The starting design is a nanobody aimed at a peptidase A2 domain-containing protein from Planctopirus, possibly just one domain of it. Every structure and effect described here comes from a computational prediction, and none has been confirmed by experiment.

Target: MKGYINDRLEPVLPVYLLGNDDRSLRVEAIIDTGCTTYLVLDHGVIQELGLSPIGTGQYLTADGSLAIGDIFQVDVVTEFGRATVEAYGGGTTTLIGMALLAGFSLRMNIFAGGEVVLEALEDI

Starting binder: QVQLQESGGGLVQPGGSLRLSCAASGLTFSIYSFGWFRQAPGKEREFVAMIERVGGSTDYADSVKGRFTISRDNGKNTVYLQMDSLKPEDTAVYYCAAEWGWSRSASTTFSGDSWGQGTQVTVSS

In silico complex, binder last:
Amino acid sequence: MKGYINDRLEPVLPVYLLGNDDRSLRVEAIIDTGCTTYLVLDHGVIQELGLSPIGTGQYLTADGSLAIGDIFQVDVVTEFGRATVEAYGGGTTTLIGMALLAGFSLRMNIFAGGEVVLEALEDI
Amino acid sequence: QVQLQESGGGLVQPGGSLRLSCAASGLTFSIYSFGWFRQAPGKEREFVAMIERVGGSTDYADSVKGRFTISRDNGKNTVYLQMDSLKPEDTAVYYCAAEWGWSRSASTTFSGDSWGQGTQVTVSS
Repeated sequence: MKGYINDRLEPVLPVYLLGNDDRSLRVEAIIDTGCTTYLVLDHGVIQELGLSPIGTGQYLTADGSLAIGDIFQVDVVTEFGRATVEAYGGGTTTLIGMALLAGFSLRMNIFAGGEVVLEALEDI
Repeated sequence: QVQLQESGGGLVQPGGSLRLSCAASGLTFSIYSFGWFRQAPGKEREFVAMIERVGGSTDYADSVKGRFTISRDNGKNTVYLQMDSLKPEDTAVYYCAAEWGWSRSASTTFSGDSWGQGTQVTVSS
């Protein structure tokens, strides 16, 4: 999988998300290595995909505080196929967490327009 | 193209054991989560067991806990289901399935496109 470093020095990975009623959205998601969940969905993405909560849960925010939020089921589509994952709702930015990237190496050239590369690790 | 091939099914007496295998190809095995599902005649396909891609976390249907063990061998691109203390109620076609980001909380709602053809397990006296 390939992405890029944006002008704010954030690692962007474009992904396709599938929601309800055959809705789909290409999202410029930010990789957040401090996030250990699968996904955090911004409210606009939740609304566009027509997602309904499947429950509530707790997660740690970047400042170490405990947040309570709605949980959604969403499909992520990449070159590796479809994955059904839990996502927390919140914020103004869709974040990719470490749980989604488990089993990949992450390499970044950290400058605006730099390459972001995720390669599957075969021997783990 | 992802391909999954189940094997190891057969006829066994109650209390017996079988080991199912799922050989995977056309994928980078290490980044996929795998599940076993089963379907008895006239019933819906039901979840049996799953194993996550990293850390090897497992989950089981209550009906098989303590009797079935899922495992994976990344060196052989193969997933196993060890089935012990088999009961007539375990009689079904067993399917292997793969998804690259499968979360435990979504294990009952599998949406991936990668399924095997199935292997028959028959438990009868």

Numbering runs sequentially along each chain rather than by an antibody scheme. The binder's CDR3 lies along the target strand from R82 to E86, with binder W100 nestled among target residues including F80, L100 and F104. CDR1 touches target F80 and the stretch from A120 to I124, while CDR2 meets a helix end around target L100. Each step makes mutations in the best binder so far, called the current lead.

Would G101F and S111D strengthen the binder's grip? In CDR3, G101 grazes target Y38 and A83 to V85, and S111 hydrogen-bonds to target T84.

Result: No, the predicted grip is far weaker, and no reliable pose emerges. A phenyl ring may not fit so close to the strand, though the aspartate could also be responsible.

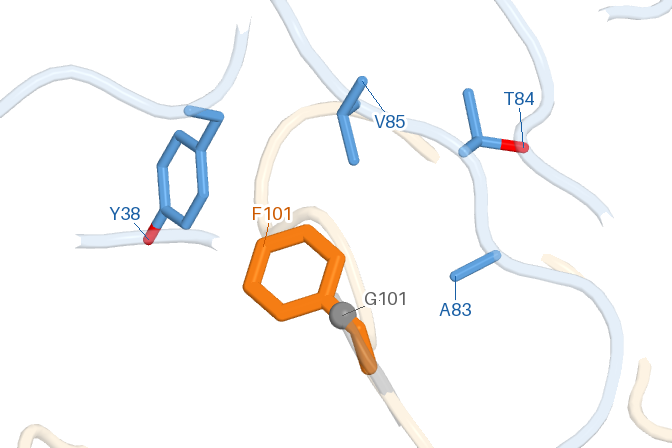
G101F is shown by target Y38 and A83 to V85, with the old side chain gray, the new one orange and target residues blue. Dashes in these pictures mark polar contacts in a single prediction; some don't hold up in repeat predictions, and the text doesn't count them.

What consequence do S30D and S103D have? CDR1's S30 hydrogen-bonds to the target L121 backbone and touches I124. CDR3's S103 pairs backbones with target T84 and rests against Y38 and V85.

Result: Predicted binding becomes much weaker, with no dependable placement. Both serines have acidic target neighbours, E122 and E86, so added negative charge may be unwelcome.

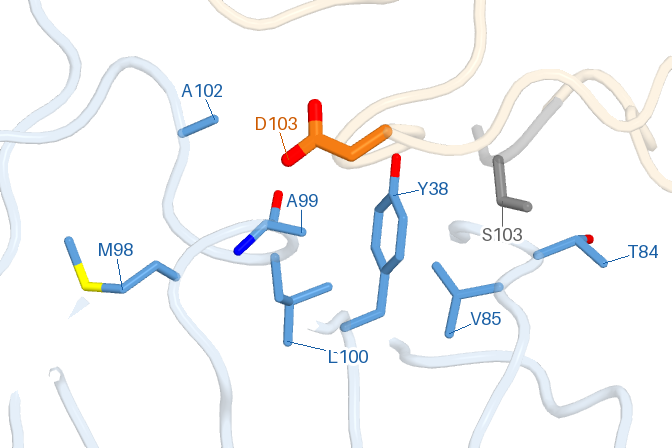
S103D is laid onto the earlier pose near target Y38, T84 and V85.

After R53I and E99W, does the binder hold more or less avidly? CDR2's R53 hydrogen-bonds to the backbone of target A99, L100 and A102. CDR3's E99 lies along target R82 to T84, hydrogen-bonding to A83 and T84.

Result: Far less avidly, the prediction suggests, and the pose is uncertain. Neither hydrophobic replacement is likely to reproduce those side-chain bonds.

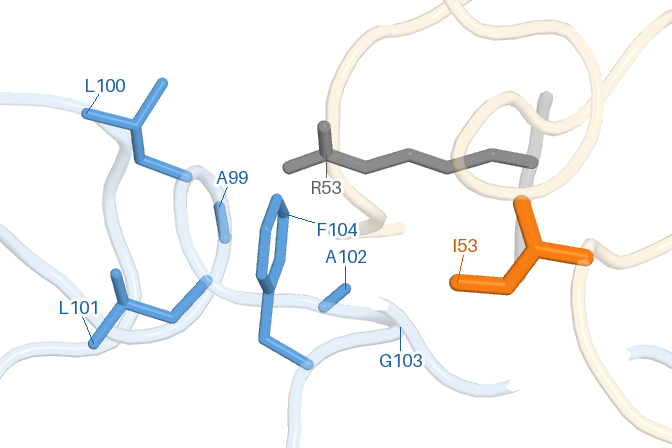
R53I is shown beside target A99 to F104.

Are V54T and T109G worth making? CDR2's V54 rests on target A102, and CDR3's T109 on target Q73.

Result: Not for binding, as little change is expected, and the lead stays. T54 only brushes A102, but G109 bonds to Q73 through its backbone and binder A106 gains contact with target Q73 and V85. Small losses and gains may cancel.

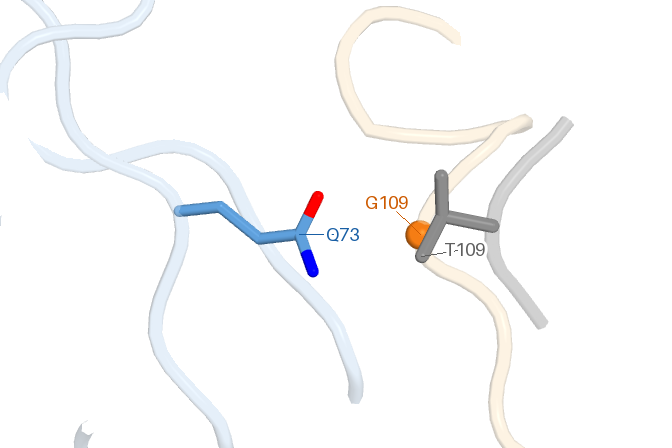
T109G is shown beside target Q73.

How do Y32F and R53K affect recognition? CDR1's Y32 hydrogen-bonds to the target F80 backbone, and R53 to the backbone at the target's helix end.

Result: Predicted recognition improves, and both mutations enter the lead. F32 hardly reaches F80, while K53 keeps bonds to target L100 and A102, plausibly because a positive charge suits backbone carbonyls at a helix end. Binder S103, A106 and S111 gain contacts with target E86, Q73 and R82, respectively. CDR3 may settle better, but neither mutation can be credited alone.

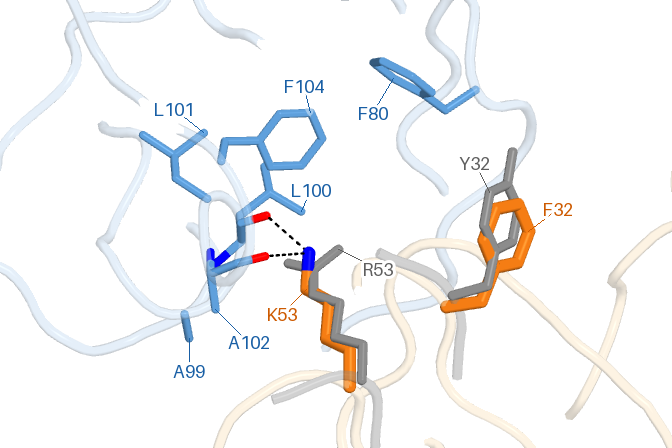
R53K and Y32F are shown with target F80, A99 to A102 and F104.

Would T28N, E99R, S111D and G112N tighten the grip? CDR1's T28 rests on target A120 and E122. In CDR3, E99 bonds to target T84 and touches R82, S111 bonds to D75, R82 and T84, and G112 skims R82.

Result: No, the modelled grip weakens sharply, leaving no trustworthy pose. Like charges may clash, with binder R99 near target R82 and binder D111 near target D75.

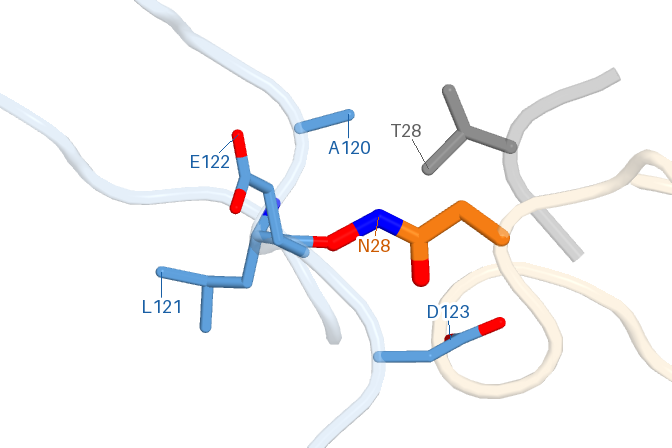
T28N is shown beside target A120 to D123.

What do E99Q and S103R do to binding? Binder E99 holds target T84, and binder S103 sits against Y38 and V85 while bonding to the T84 and E86 backbone.

Result: Computed binding becomes much weaker, and the binder cannot be placed with confidence. Glutamine gives up a negative charge near target R82, and arginine may crowd the serine's site.

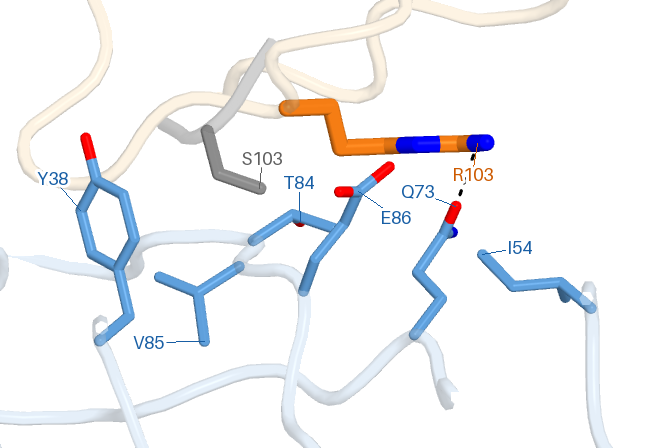
S103R is shown with target Y38, Q73 and T84 to E86.

After S30Q, I31P, F32R and T109S, is binding more or less avid? In CDR1, S30 contacts target L121 and I124, I31 nestles against F80, G103, F104 and A120, and F32 grazes F80. Binder T109 touches target Q73.

Result: Much less avid in the prediction, with no settled pose. Proline could distort CDR1 and spoil its hydrophobic contact, though the cause is not isolated.

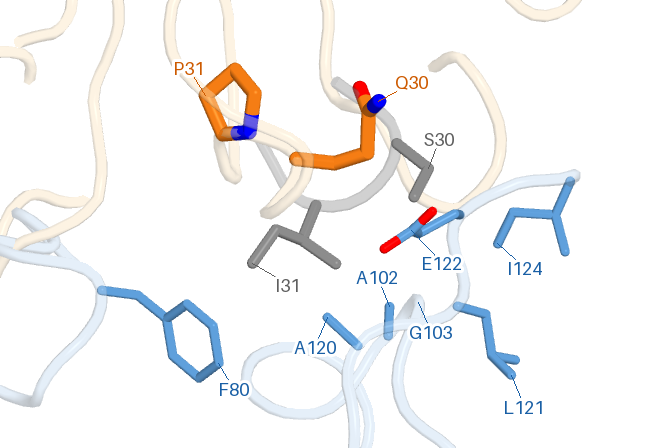
I31P and S30Q are laid onto the earlier pose near target F80, A120 and L121.

Is it worth combining I31T, S103K, S105G and A106V? Binder I31 covers the patch around target F80. In CDR3, S103 lies against target Y38 and V85, S105 bonds to E86, and A106 touches Q73 and T84.

Result: Probably not, as predicted binding falls steeply and the pose becomes unreliable. Threonine offers the patch less hydrophobic surface, and lysine or valine may crowd the strand.

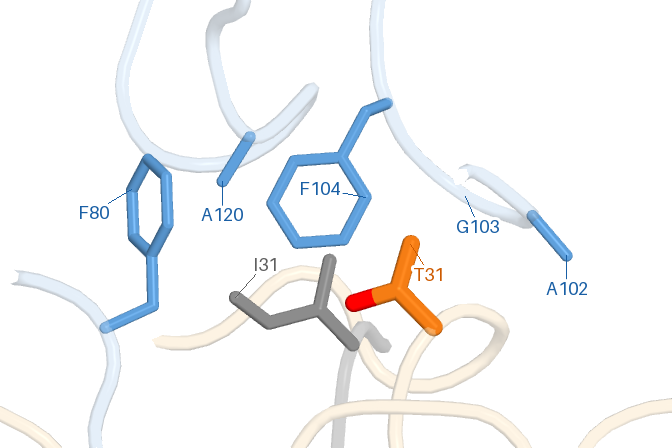
I31T is shown with target F80, F104 and A120.

What is the effect of G101A, S105G, S107T and T109R on recognition? All lie in CDR3: G101 pairs backbones with target T84, S105 bonds to E86, S107 has no lasting contact, and T109 touches Q73.

Result: Modelled recognition improves, and all four join the lead. R109 forms a salt bridge with target D75 and hydrogen-bonds to G19, N20 and Q73. A101 keeps the backbone pairing, G105 trades E86 for a backbone bond to Q73, and T107 brushes Q73. Binder E52 and W102 gain contact with target Y38 and T84, respectively, while binder S111 loses its bonds. Arginine's reach into an acidic, polar site is a plausible contributor, but it is not tested alone.

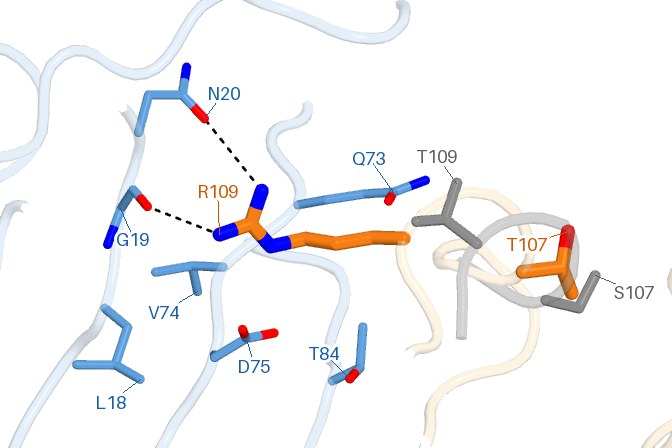
T109R and S107T are shown with target L18 to N20, Q73 to D75 and T84.

Would S111K strengthen the grip? This CDR3 serine now only skims target R82.

Result: Yes, predicted binding strengthens, and K111 is carried forward. The lysine just grazes target R82 and T84, so its contacts do not explain the gain.

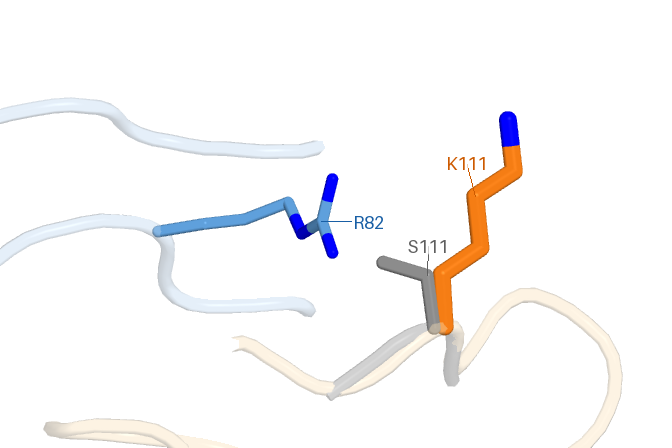
S111K is shown beside target R82.

What follows from S30D and S103T? Binder S30 still bonds to the target L121 backbone, and S103 still fits against target Y38 and V85.

Result: Binding is predicted to become far weaker, without a credible pose. Even threonine's extra methyl may crowd position 103, but S30D, shared with the second step, could account for both losses.

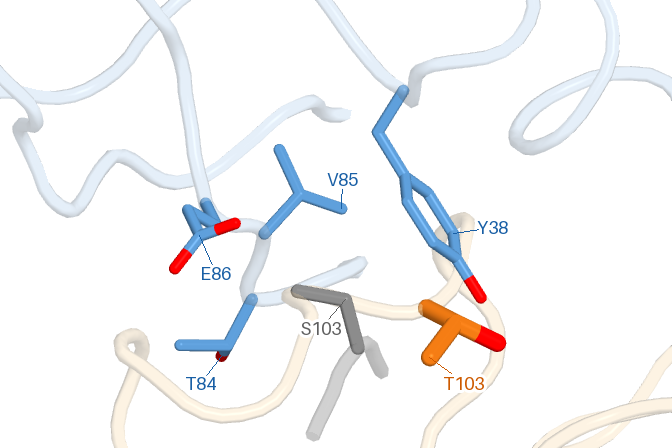
S103T is laid onto the earlier pose near target Y38 and T84 to E86.

After S30G and V54T, does the binder hold more or less avidly? Binder S30 bonds to target L121, and both it and V54 now touch target I124.

Result: Less avidly, by the prediction. G30 has no lasting contact, and T54 rests on target A102 instead. Binder T28 loses a bond to target E122, and K53 its packing against target L100. Since V54T appeared in a neutral pair earlier, losing the serine is the likelier cause.

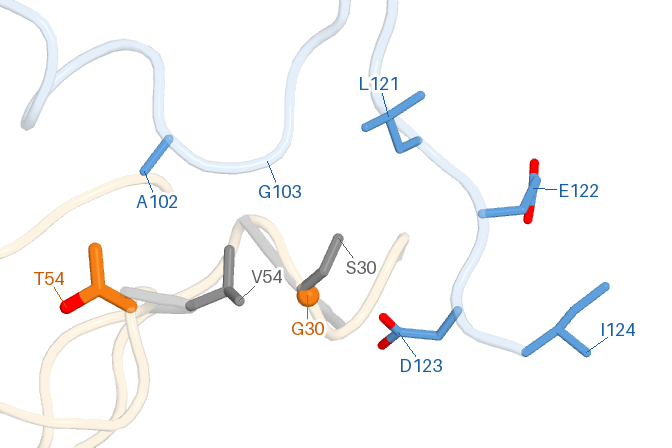
S30G and V54T are shown with target A102, G103 and L121 to I124.

Is D113R worth making? CDR3's D113 forms a salt bridge with target R82 and bonds to its backbone.

Result: Probably not, since a large fall in binding is predicted. R113 still touches R82, but the bridge and hydrogen bond vanish, and binder R109 loses some contacts with target L18, V74 and D75. This lone mutation suggests that target R82 needs an opposite charge here.

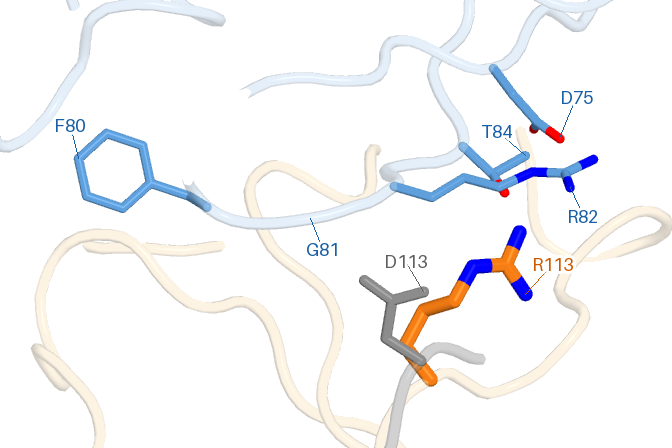
D113R is shown with target D75, F80 to R82 and T84.

How do E99D, S103G, F110E and D113P affect recognition? In CDR3, E99 and D113 both form salt bridges with target R82, S103 lies along the target strand, and F110 grazes T84.

Result: Predicted recognition suffers badly, and no convincing pose remains. Proline removes a salt bridge, and aspartate may be too short to span R82 and T84 as glutamate does.

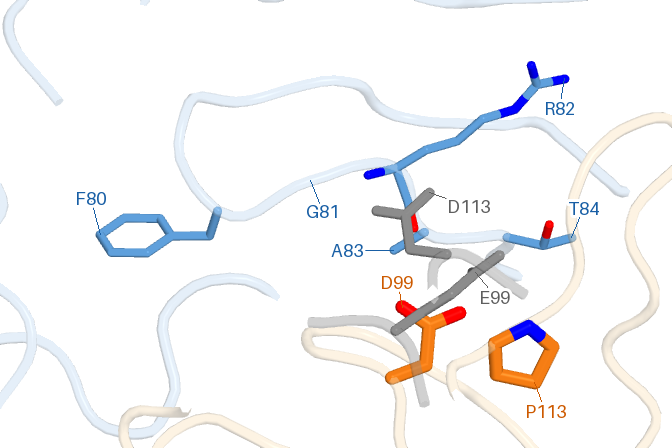
E99D and D113P are shown beside target F80 to T84.

Would E99R, W102Y, T108S and K111Y strengthen the grip? In CDR3, E99 holds target R82 and T84, W102 rests on T84, T108 bonds to Q73, and K111 brushes R82 and T84.

Result: No, the computed grip is far weaker and the placement doubtful. Reversing the charge facing target R82 is a likely cause, though the other mutations may contribute.

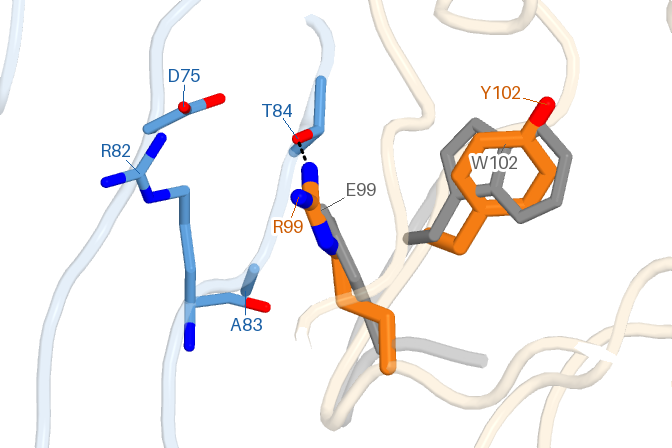
E99R and W102Y are shown with target D75 and R82 to T84.

What consequence does T107S have? This CDR3 threonine only lightly touches target Q73.

Result: Predicted binding becomes weaker, so threonine stays. S107 has no lasting target contact. So faint a loss explains little, and threonine's branched side chain may instead help shape the loop.

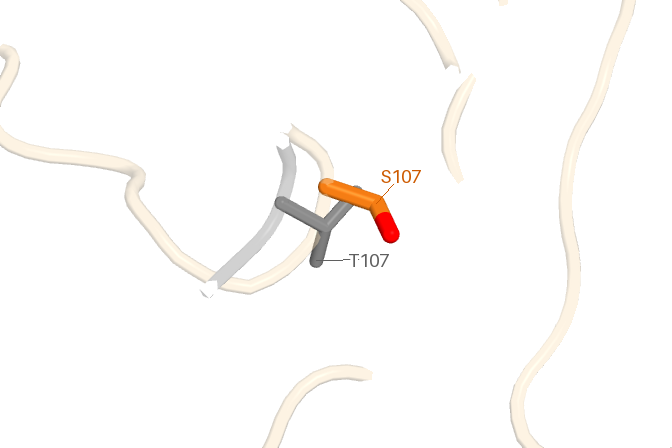
T107S is shown with no target residue close enough to draw.

The best design is the lead established by S111K, which also carries Y32F, R53K, G101A, S105G, S107T and T109R. It is predicted to bind far better than the start, with a confidently modelled interface.

Final binder: QVQLQESGGGLVQPGGSLRLSCAASGLTFSIFSFGWFRQAPGKEREFVAMIEKVGGSTDYADSVKGRFTISRDNGKNTVYLQMDSLKPEDTAVYYCAAEWAWSRGATTRFKGDSWGQGTQVTVSS

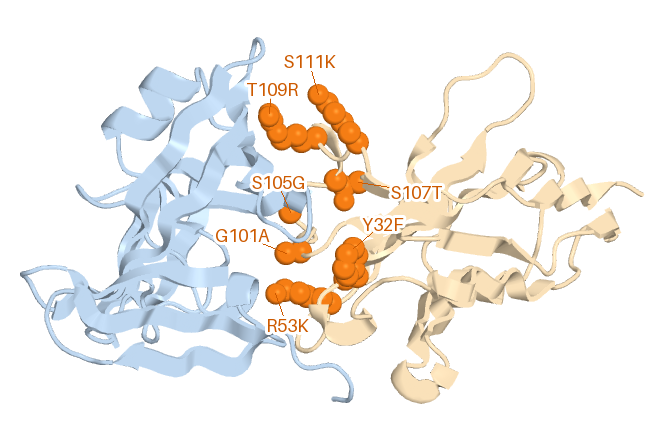
The final complex shows the target in pale blue, the binder in pale orange and the side chains that differ from the start as orange spheres.

For this target, the predictions favor a CDR3 that follows the R82 to E86 strand with matching charges: binder E99 and D113 facing target R82, and binder R109 reaching target D75. Binder W100, never mutated, and I31 supply hydrophobic bulk around target F80 and F104. Binder K53 offers a positive hydrogen-bond donor to the helix end, and small polar serines suit binder positions 30 and 103. Threonine at 107 and lysine at 111 are each favored over serine, for reasons their contacts leave unclear.

The predictions argue most directly against a positive charge at binder 113. They also discourage replacing binder S30, I31, E99 or S103, or putting a bulky residue at 101, although those warnings all come from mutations made in combination.